The surface that this nanobody covered on its target, a bacterial DUF5615 domain-containing protein, was made of two helical stretches and the loops around them. One helix showed mostly small alanines and a phenylalanine, with acidic residues at either end. The other offered a phenylalanine and a leucine before running into a proline-containing loop.

Target sequence: MRYYLDEDLSPLAAQTARAHGVDATCSHECGRNGASDDAQLAFAAAEGRVMVTRNARDYCRFTEEFQRLGLPHAGLLLVPPSLPNDAPWRIGLALVQYDRAHPQGMAPYMVDYLRPPTAEK

Starting nanobody (VHH) sequence: QVQLQESGGGLVQAGGSLRLSCAASRSISRFLLINWYRQPPGMQRELVATILGTGGTDYADSVKGRFTISRDRARNTVYLQMNSLKPEDTGVYYCNAGELDRLTMEPYNYWGQGTQVTVSS

Predicted complex (target, then binder):
């Protein structure tokens, strides 16, 4: 799978995932900081990327809107409070763990949570 | 495959207006987003405006309040109304659209050929 991280997540999370062979980028690296949440979701979907964010409320609402309008997206992956922003490499490792655990990918509109990584590096 | 064709460019005096059109060869209802980019002389291509499949719009700070993006689904066309034009708005304007295949989940990205806009002082 391919991933797109919200601007609230450090670019170090995306960099950590890439260092482990996972195709991840972020709003910071794509020059898309400040775009609205529905614009971020549309961009991720148009790139075939799973949207990765902490903002469950807004992105779940937009996922429902996309479904009603017949606008596909590649999935929504939520960062739980157990993966705080002050350890961004752990968010990257959690992405790697998730990617390896889901070789079939996410179903369209699927919403799931990252889990704390079991691997240290 | 989708073809995008820009039109409406030209030479205009500072303070003037132009309306760019981007005609799609298929229905625009399936696009997750449609963008206008511009490439100033000797510079990198930059994002100007976006309209989402949801109907939401976003603008670069440099054009906010002067430019308006809109769509006509019946004509499969997206417009960029450019008012209060400045010499720094000079460049080649490109239409770009993104979609995600609902069955295969493959992303597609389409570019037009561009239309020249020249704003004289």
């Amino acid at each position: 799978m391919r991933y797109y991280l919200d601007e609230d997540l450090s670019p170090l999370a995306a960099q950590t995932a890439r260092a482990h062979g996972v195709d991840a980028t972020c709003s910071h690296e794509c020059g898309r900081n400040g775009a609205s949440d529905d614009a971020q979701l549309a961009f991720a979907a148009a790139e075939g990327r799973v949207m990765v964010t902490r903002n469950a409320r807004d992105y779940c609402r937009f996922t429902e809107e996309f479904q009603r309008l017949g606008l596909p997206h590649a999935g929504l992956l939520l960062v739980p409070p157990s993966l705080p922003n002050d350890a961004p490499w752990r968010i990257g490792l959690a992405l790697v763990q998730y990617d390896r655990a889901h070789p079939q990918g996410m179903a369209p509109y699927m919403v799931d949570y990252l889990r704390p990584p079991t691997a240290e590096k | 495959q989708v073809q995008l064709q820009e039109s409406g460019g030209g030479l205009v005096q500072a303070g003037g207006s132009l309306r760019l059109s981007c005609a799609a060869s298929r229905s625009i209802s399936r696009f997750l987003l449609i963008n206008w980019y511009r490439q100033p002389p000797g510079m990198q291509r930059e994002l100007v405006a976006t309209i989402l499949g949801t109907g939401g719009t976003d603008y670069a700070d440099s054009v906010k309040g002067r430019f308006t993006i809109s769509r006509d689904r019946a004509r499969n066309t997206v417009y960029l109304q450019m008012n209060s034009l400045k010499p720094e708005d000079t460049g080649v304007y490109y239409c770009n659209a993104g979609e995600l295949d609902r069955l295969t989940m493959e992303p597609y990205n389409y570019w037009g050929q561009g239309t020249q806009v020249t704003v004289s002082s």

Residues are numbered sequentially along each chain, not by an antibody scheme, and all mutations were in the binder. The structures and the direction of every change in binding came from computation, and no measurement confirmed them.

At the start, the binder's CDR1 residues L32 and L33 lay against the target's alanine-rich helix. In CDR2, L52 covered target D38 and A39, T54 reached the second helix, and D58 hydrogen-bonded to target S36. CDR3 spread over the loops around target G48, P72 and P108. Each design was compared with the reference, meaning the best design up to that point, initially the starting sequence.

The first design combined T54D and D58E, and predicted binding was much weaker. No reliable bound arrangement emerged, so only the old contacts could guide interpretation. T54 had rested against target E65, F66 and L69. An aspartate there would put a negative charge beside a glutamate and two hydrophobic side chains, a plausible cost, although the longer acid at 58 might also have disturbed the bond to target S36.

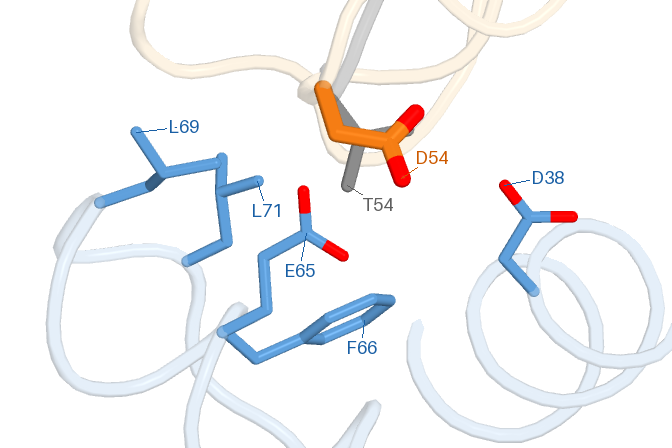
T54D overlaid on the earlier pose near target D38, E65, F66 and L69, with the old side chain gray, the new one orange and target residues blue. Throughout, dashed lines are the polar contacts of just the one model drawn; a bond that most other predictions lack is treated as absent in the text.

With L32Q and R102A, computed binding went up. L32 had made nonpolar contacts with target A45, A46, F66, L71 and P72. Glutamine kept the two alanines, added A42 and hydrogen-bonded to the backbone of P72, while losing F66 and L71. Its amide could satisfy a backbone group as leucine could not. A102 gave up the arginine's hydrogen bond to the target G70 backbone but still touched P72. Neither mutation was tested alone, and both were carried into the new reference.

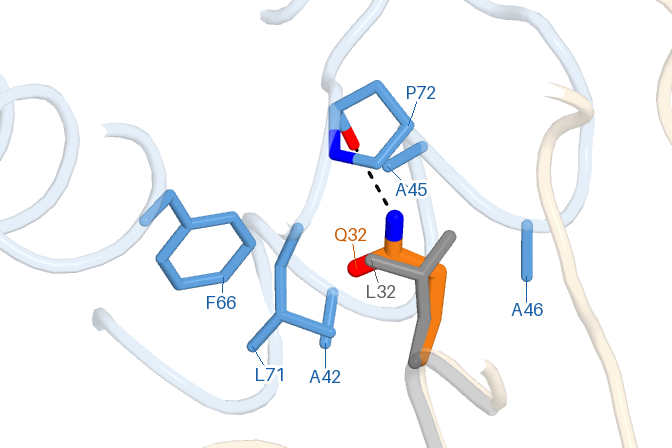
L32Q among target A42, A45, A46, F66, L71 and P72.

Q32S, L33I and Y108D together were predicted to be strongly deleterious, and the complex could not be modelled with confidence. Serine was probably too short to reproduce the glutamine's bond to target P72. Isoleucine branches closer to the backbone than leucine, which may have spoiled the fit against target A42 and F43. Binder Y108 had only grazed target A46.

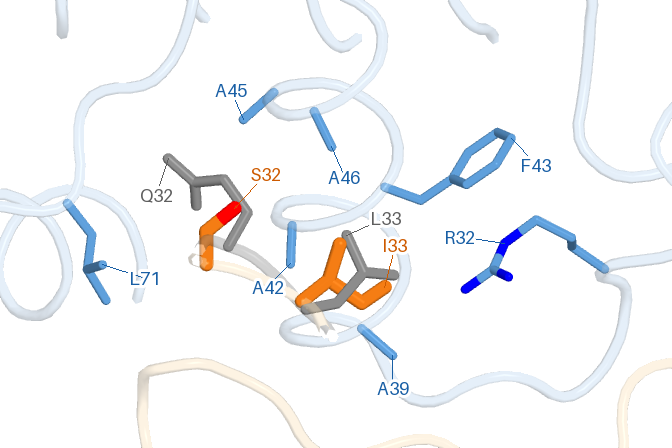
Q32S and L33I overlaid on the earlier pose beside target A42, F43, A45 and A46.

For L52R, T54M and A102W, computed binding dropped sharply, leaving no dependable placement. L52 had covered target D38 and A39, T54 the second helix, and A102 target P72. Arginine might have seemed a natural partner for D38, but all three replacements were larger, and crowding may have outweighed any charge attraction.

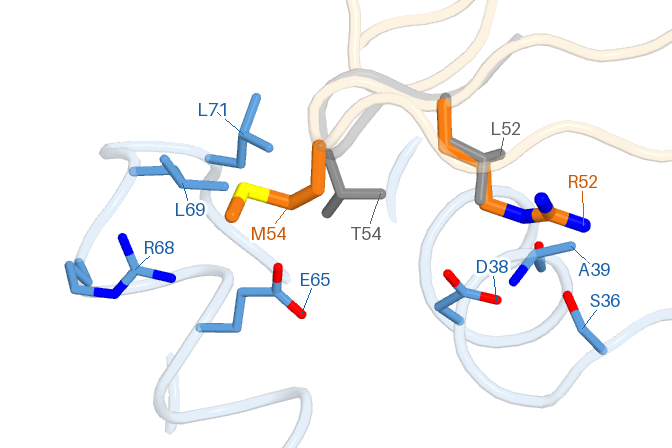
L52R and T54M overlaid on the earlier pose near target D38, A39, E65 and L69.

The design with E99L, L100F and M105Q had far weaker predicted binding, and its position on the target was uncertain. L100 had sat against target A45, P72, H73 and A74, M105 against P108, and E99 at the fringe of A46. Glutamine made a nonpolar contact more polar, and phenylalanine added a rigid ring, but three simultaneous changes in CDR3 left the cause open.

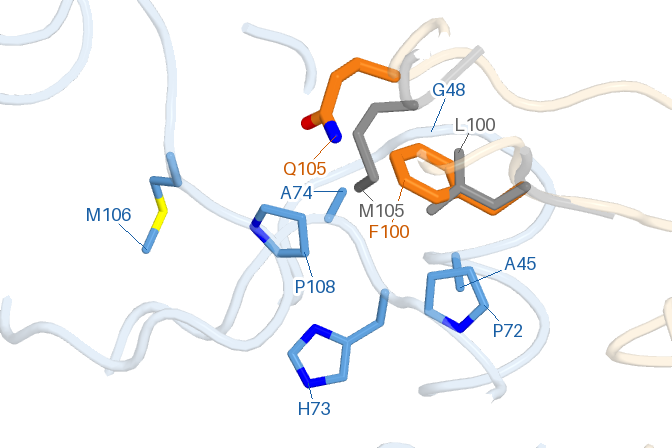
L100F and M105Q overlaid on the earlier pose near target A45, P72, H73, A74 and P108.

Introducing L33V, G53I and D58K sent computed binding steeply down, without a trustworthy complex. Valine shortened the side chain that reached target A42 and F43. Isoleucine added bulk where glycine had just skimmed target L71, possibly straining CDR2. Lysine reversed the charge at 58, which in this reference only brushed target A35 and S36.

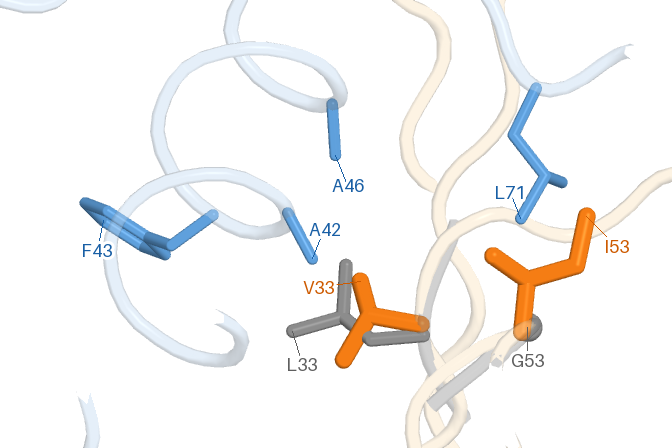
L33V and G53I overlaid on the earlier pose near target A42, F43, A46 and L71.

S29R, Q32E and Y108I were predicted to be highly deleterious as a set, and the binding geometry was unresolved. S29 and Y108 had made only glancing contact with target L71 and A46, respectively. Glutamate has nearly the shape of glutamine, but normally cannot donate a hydrogen bond to a backbone carbonyl. It may therefore have lost the link to target P72 while burying a charge among alanines.

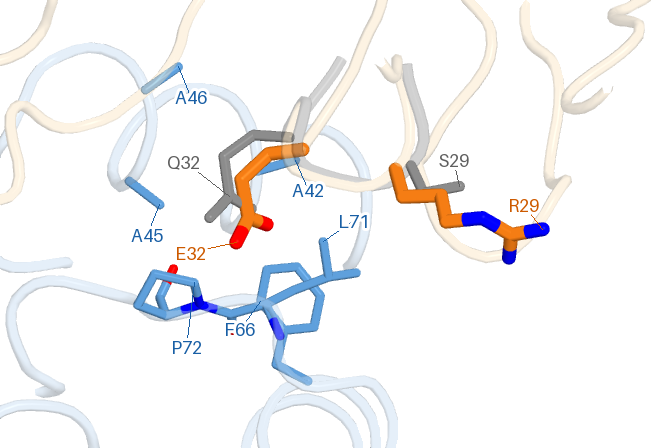
Q32E and S29R overlaid on the earlier pose near target A42, A45, L71 and P72.

After D58E, L100Y and M105R, predicted binding was stronger. Where D58 had hardly reached the target, the longer E58 lay against A35 and hydrogen-bonded to both the side chain and backbone of S36. Y100 kept the leucine's contacts with target A45, P72, H73 and A74 and extended to G48, consistent with a flat ring suiting a surface of small residues. R105 exchanged the methionine's contact with target P108 for hydrogen bonds to the backbone of Q104 and M106, a typical role for arginine's donor groups.

Elsewhere, binder T54 gained a hydrogen bond to target D38 and left E65, and binder A102 picked up target P108. All three mutations entered the reference, with their individual shares unknown. Since D58E was tolerated here, T54D became the likelier culprit in the first design, although the backgrounds differed.

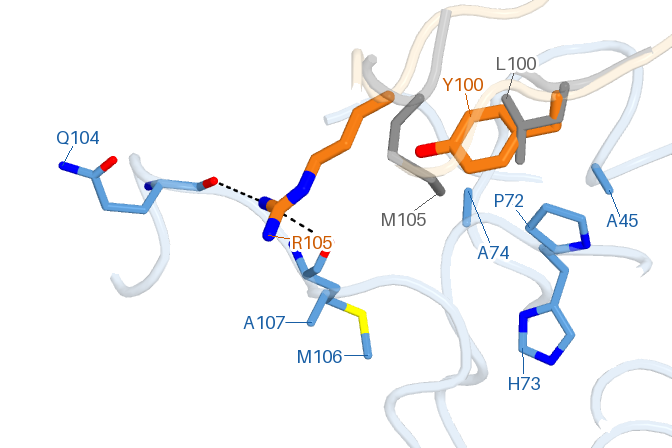
L100Y and M105R near target A45, P72, H73, A74, Q104 and M106.

Pairing G53S with Y100I made predicted binding much weaker and left no credible bound model. Isoleucine probably could not span the tyrosine's patch, from target G48 to A74. Serine added little volume near target L69 and L71, but even that change can matter when a loop relies on glycine's backbone freedom.

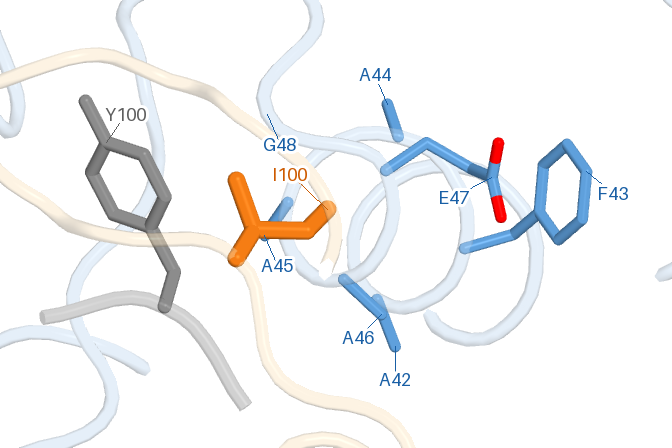
Y100I overlaid on the earlier pose beside target A45, A46, E47 and G48.

Computed binding fell a long way with L52I, E58Q and R105F, and the nanobody could not be placed reliably. Phenylalanine had no side-chain donors to replace the arginine's bonds to target Q104 and M106. The other mutations were subtler, altering the branching against target D38 and A39 and neutralizing the partner of target S36.

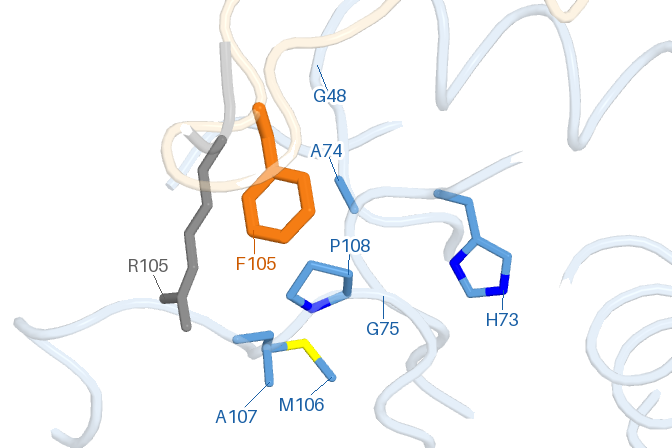
R105F overlaid on the earlier pose near target A74, M106, A107 and P108.

The combination of Q32Y, E58H and Y100V was predicted to be very deleterious, with no convincing docked structure. In the reference, Q32 fitted among target A42, A45, F66 and L71 while bonding to P72, a space that may have been too tight for tyrosine. Histidine changed the geometry available for bonding to target S36, and valine offered much less surface than Y100.

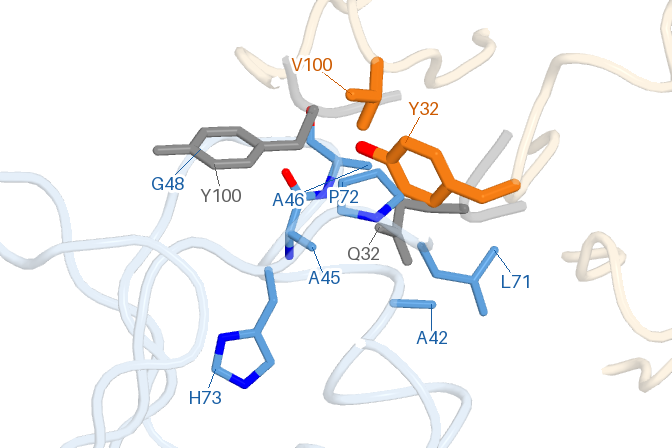
Q32Y and Y100V near target A42, A45, G48, L71, P72 and H73.

L33M, A102F and Y108V gave much weaker predicted binding. M33 kept target A42 and F43 but lost A46. F102 held no consistent contact where alanine had touched target P72 and P108, and V108 lost the tyrosine's marginal contact with A46. The unmutated binder Y100 let go of target A45, P72 and H73 and met E47, while binder Q32 gained packing against P72. This suggested that CDR3 had shifted, perhaps to accommodate the phenylalanine.

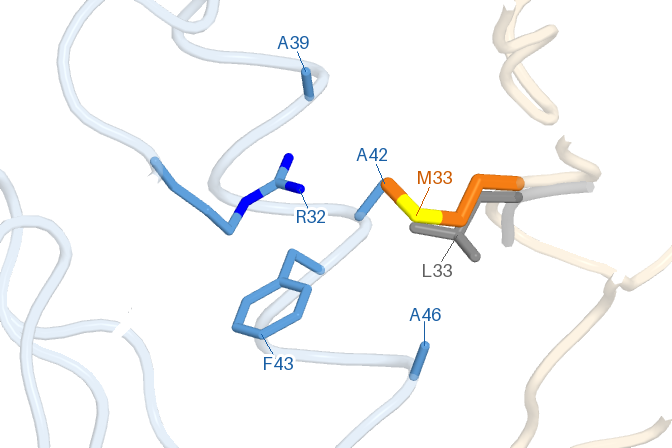
L33M beside target A39, A42, F43 and A46.

When S29I and F31Y were introduced, computed binding went down markedly and the modelled complex became unreliable. Both original residues had only skirted target L71, so the contacts did not explain the result. A change in the shape of CDR1 was one possibility.

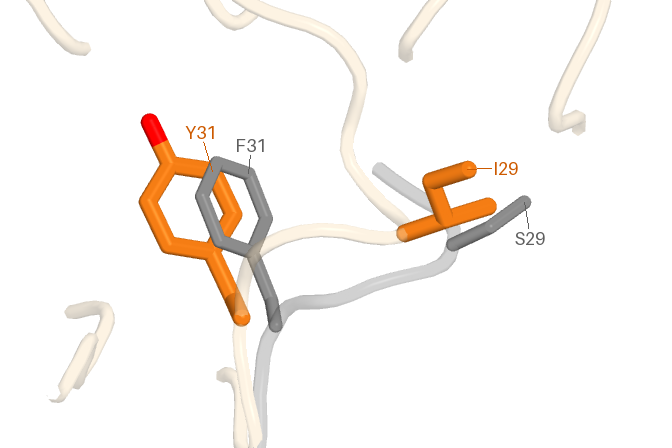
S29I and F31Y, with no target residue near enough to be drawn.

Predicted binding was far weaker for T54Y with G98I, which yielded no well-defined complex. Threonine had served two purposes, bonding to target D38 while touching F66 and L69, and a tyrosine hydroxyl would sit much farther out. G98 had lain just within reach of target A46, where a branched side chain could have crowded the helix or distorted CDR3.

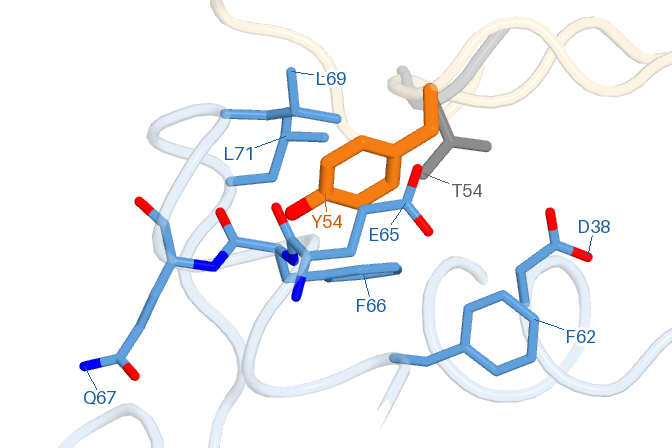
T54Y overlaid on the earlier pose near target D38, E65, F66 and L69.

L52Y and G98L also lowered computed binding greatly, and no bound orientation could be trusted. The pair put a large ring where leucine had fitted against target D38 and A39, and a side chain where glycine had faced target A46. Either could have held the nanobody away from that helix.

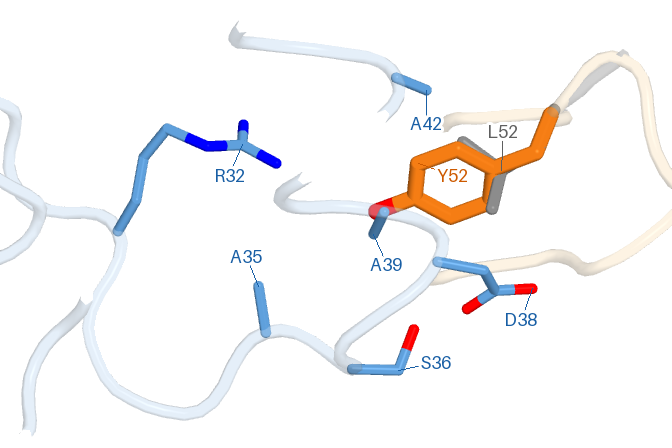
L52Y overlaid on the earlier pose near target S36, D38, A39 and A42.

Q32V with G98Y was predicted to be strongly deleterious. V32 touched target A42, A46 and P72, but lacked the glutamine's backbone hydrogen bond and its contacts with A45, F66 and L71. Y98 did settle against target A46. Meanwhile binder T54, Y100 and A102 lost target L69, H73 and P72, respectively, so one local gain came with loosening across all three loops.

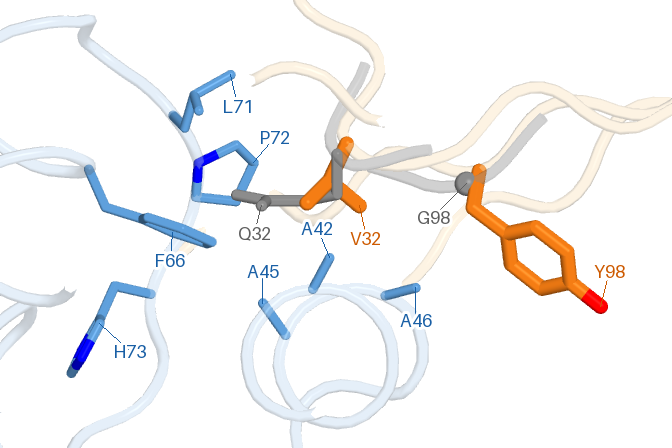
Q32V and G98Y near target A42, A45, A46, F66, L71 and P72.

The best design overall was therefore the eighth, carrying L32Q, D58E, L100Y, R102A and M105R. Its predicted binding was much stronger than that of the starting nanobody, and its interface was modelled with confidence.

Final nanobody sequence: QVQLQESGGGLVQAGGSLRLSCAASRSISRFQLINWYRQPPGMQRELVATILGTGGTEYADSVKGRFTISRDRARNTVYLQMNSLKPEDTGVYYCNAGEYDALTREPYNYWGQGTQVTVSS

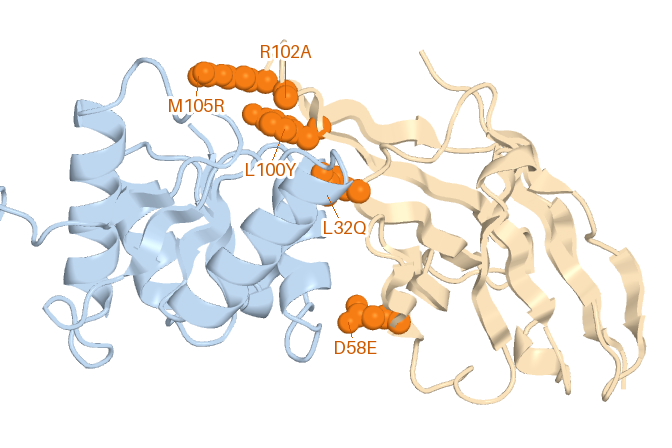
The final complex, with the target pale blue, the binder pale orange and side chains that differ from the start shown as orange spheres.

For this target, the predictions favored close nonpolar fit combined with hydrogen bonds to exposed backbone, though mutations always came in groups, so preferences at single positions remained inferences. On the helices, they favored leucine at binder 33 against target A42, F43 and A46, leucine at 52 against D38 and A39, and a compact threonine at 54 between D38, F66 and L69. Binder Y100 supplied a broad ring across target A45, G48 and P72 to A74, supported by a small A102 and by P107 against target E47 and G48. Three long polar side chains reached the target backbone: glutamine at 32 for P72, glutamate at 58 for S36, and arginine at 105 for Q104 and M106. The changes to avoid, by these predictions, were replacing glycine at binder 53 or 98, adding bulk at 52, 54 or 102, placing an acid at 32 or 54, and shrinking 100 to a branched aliphatic residue.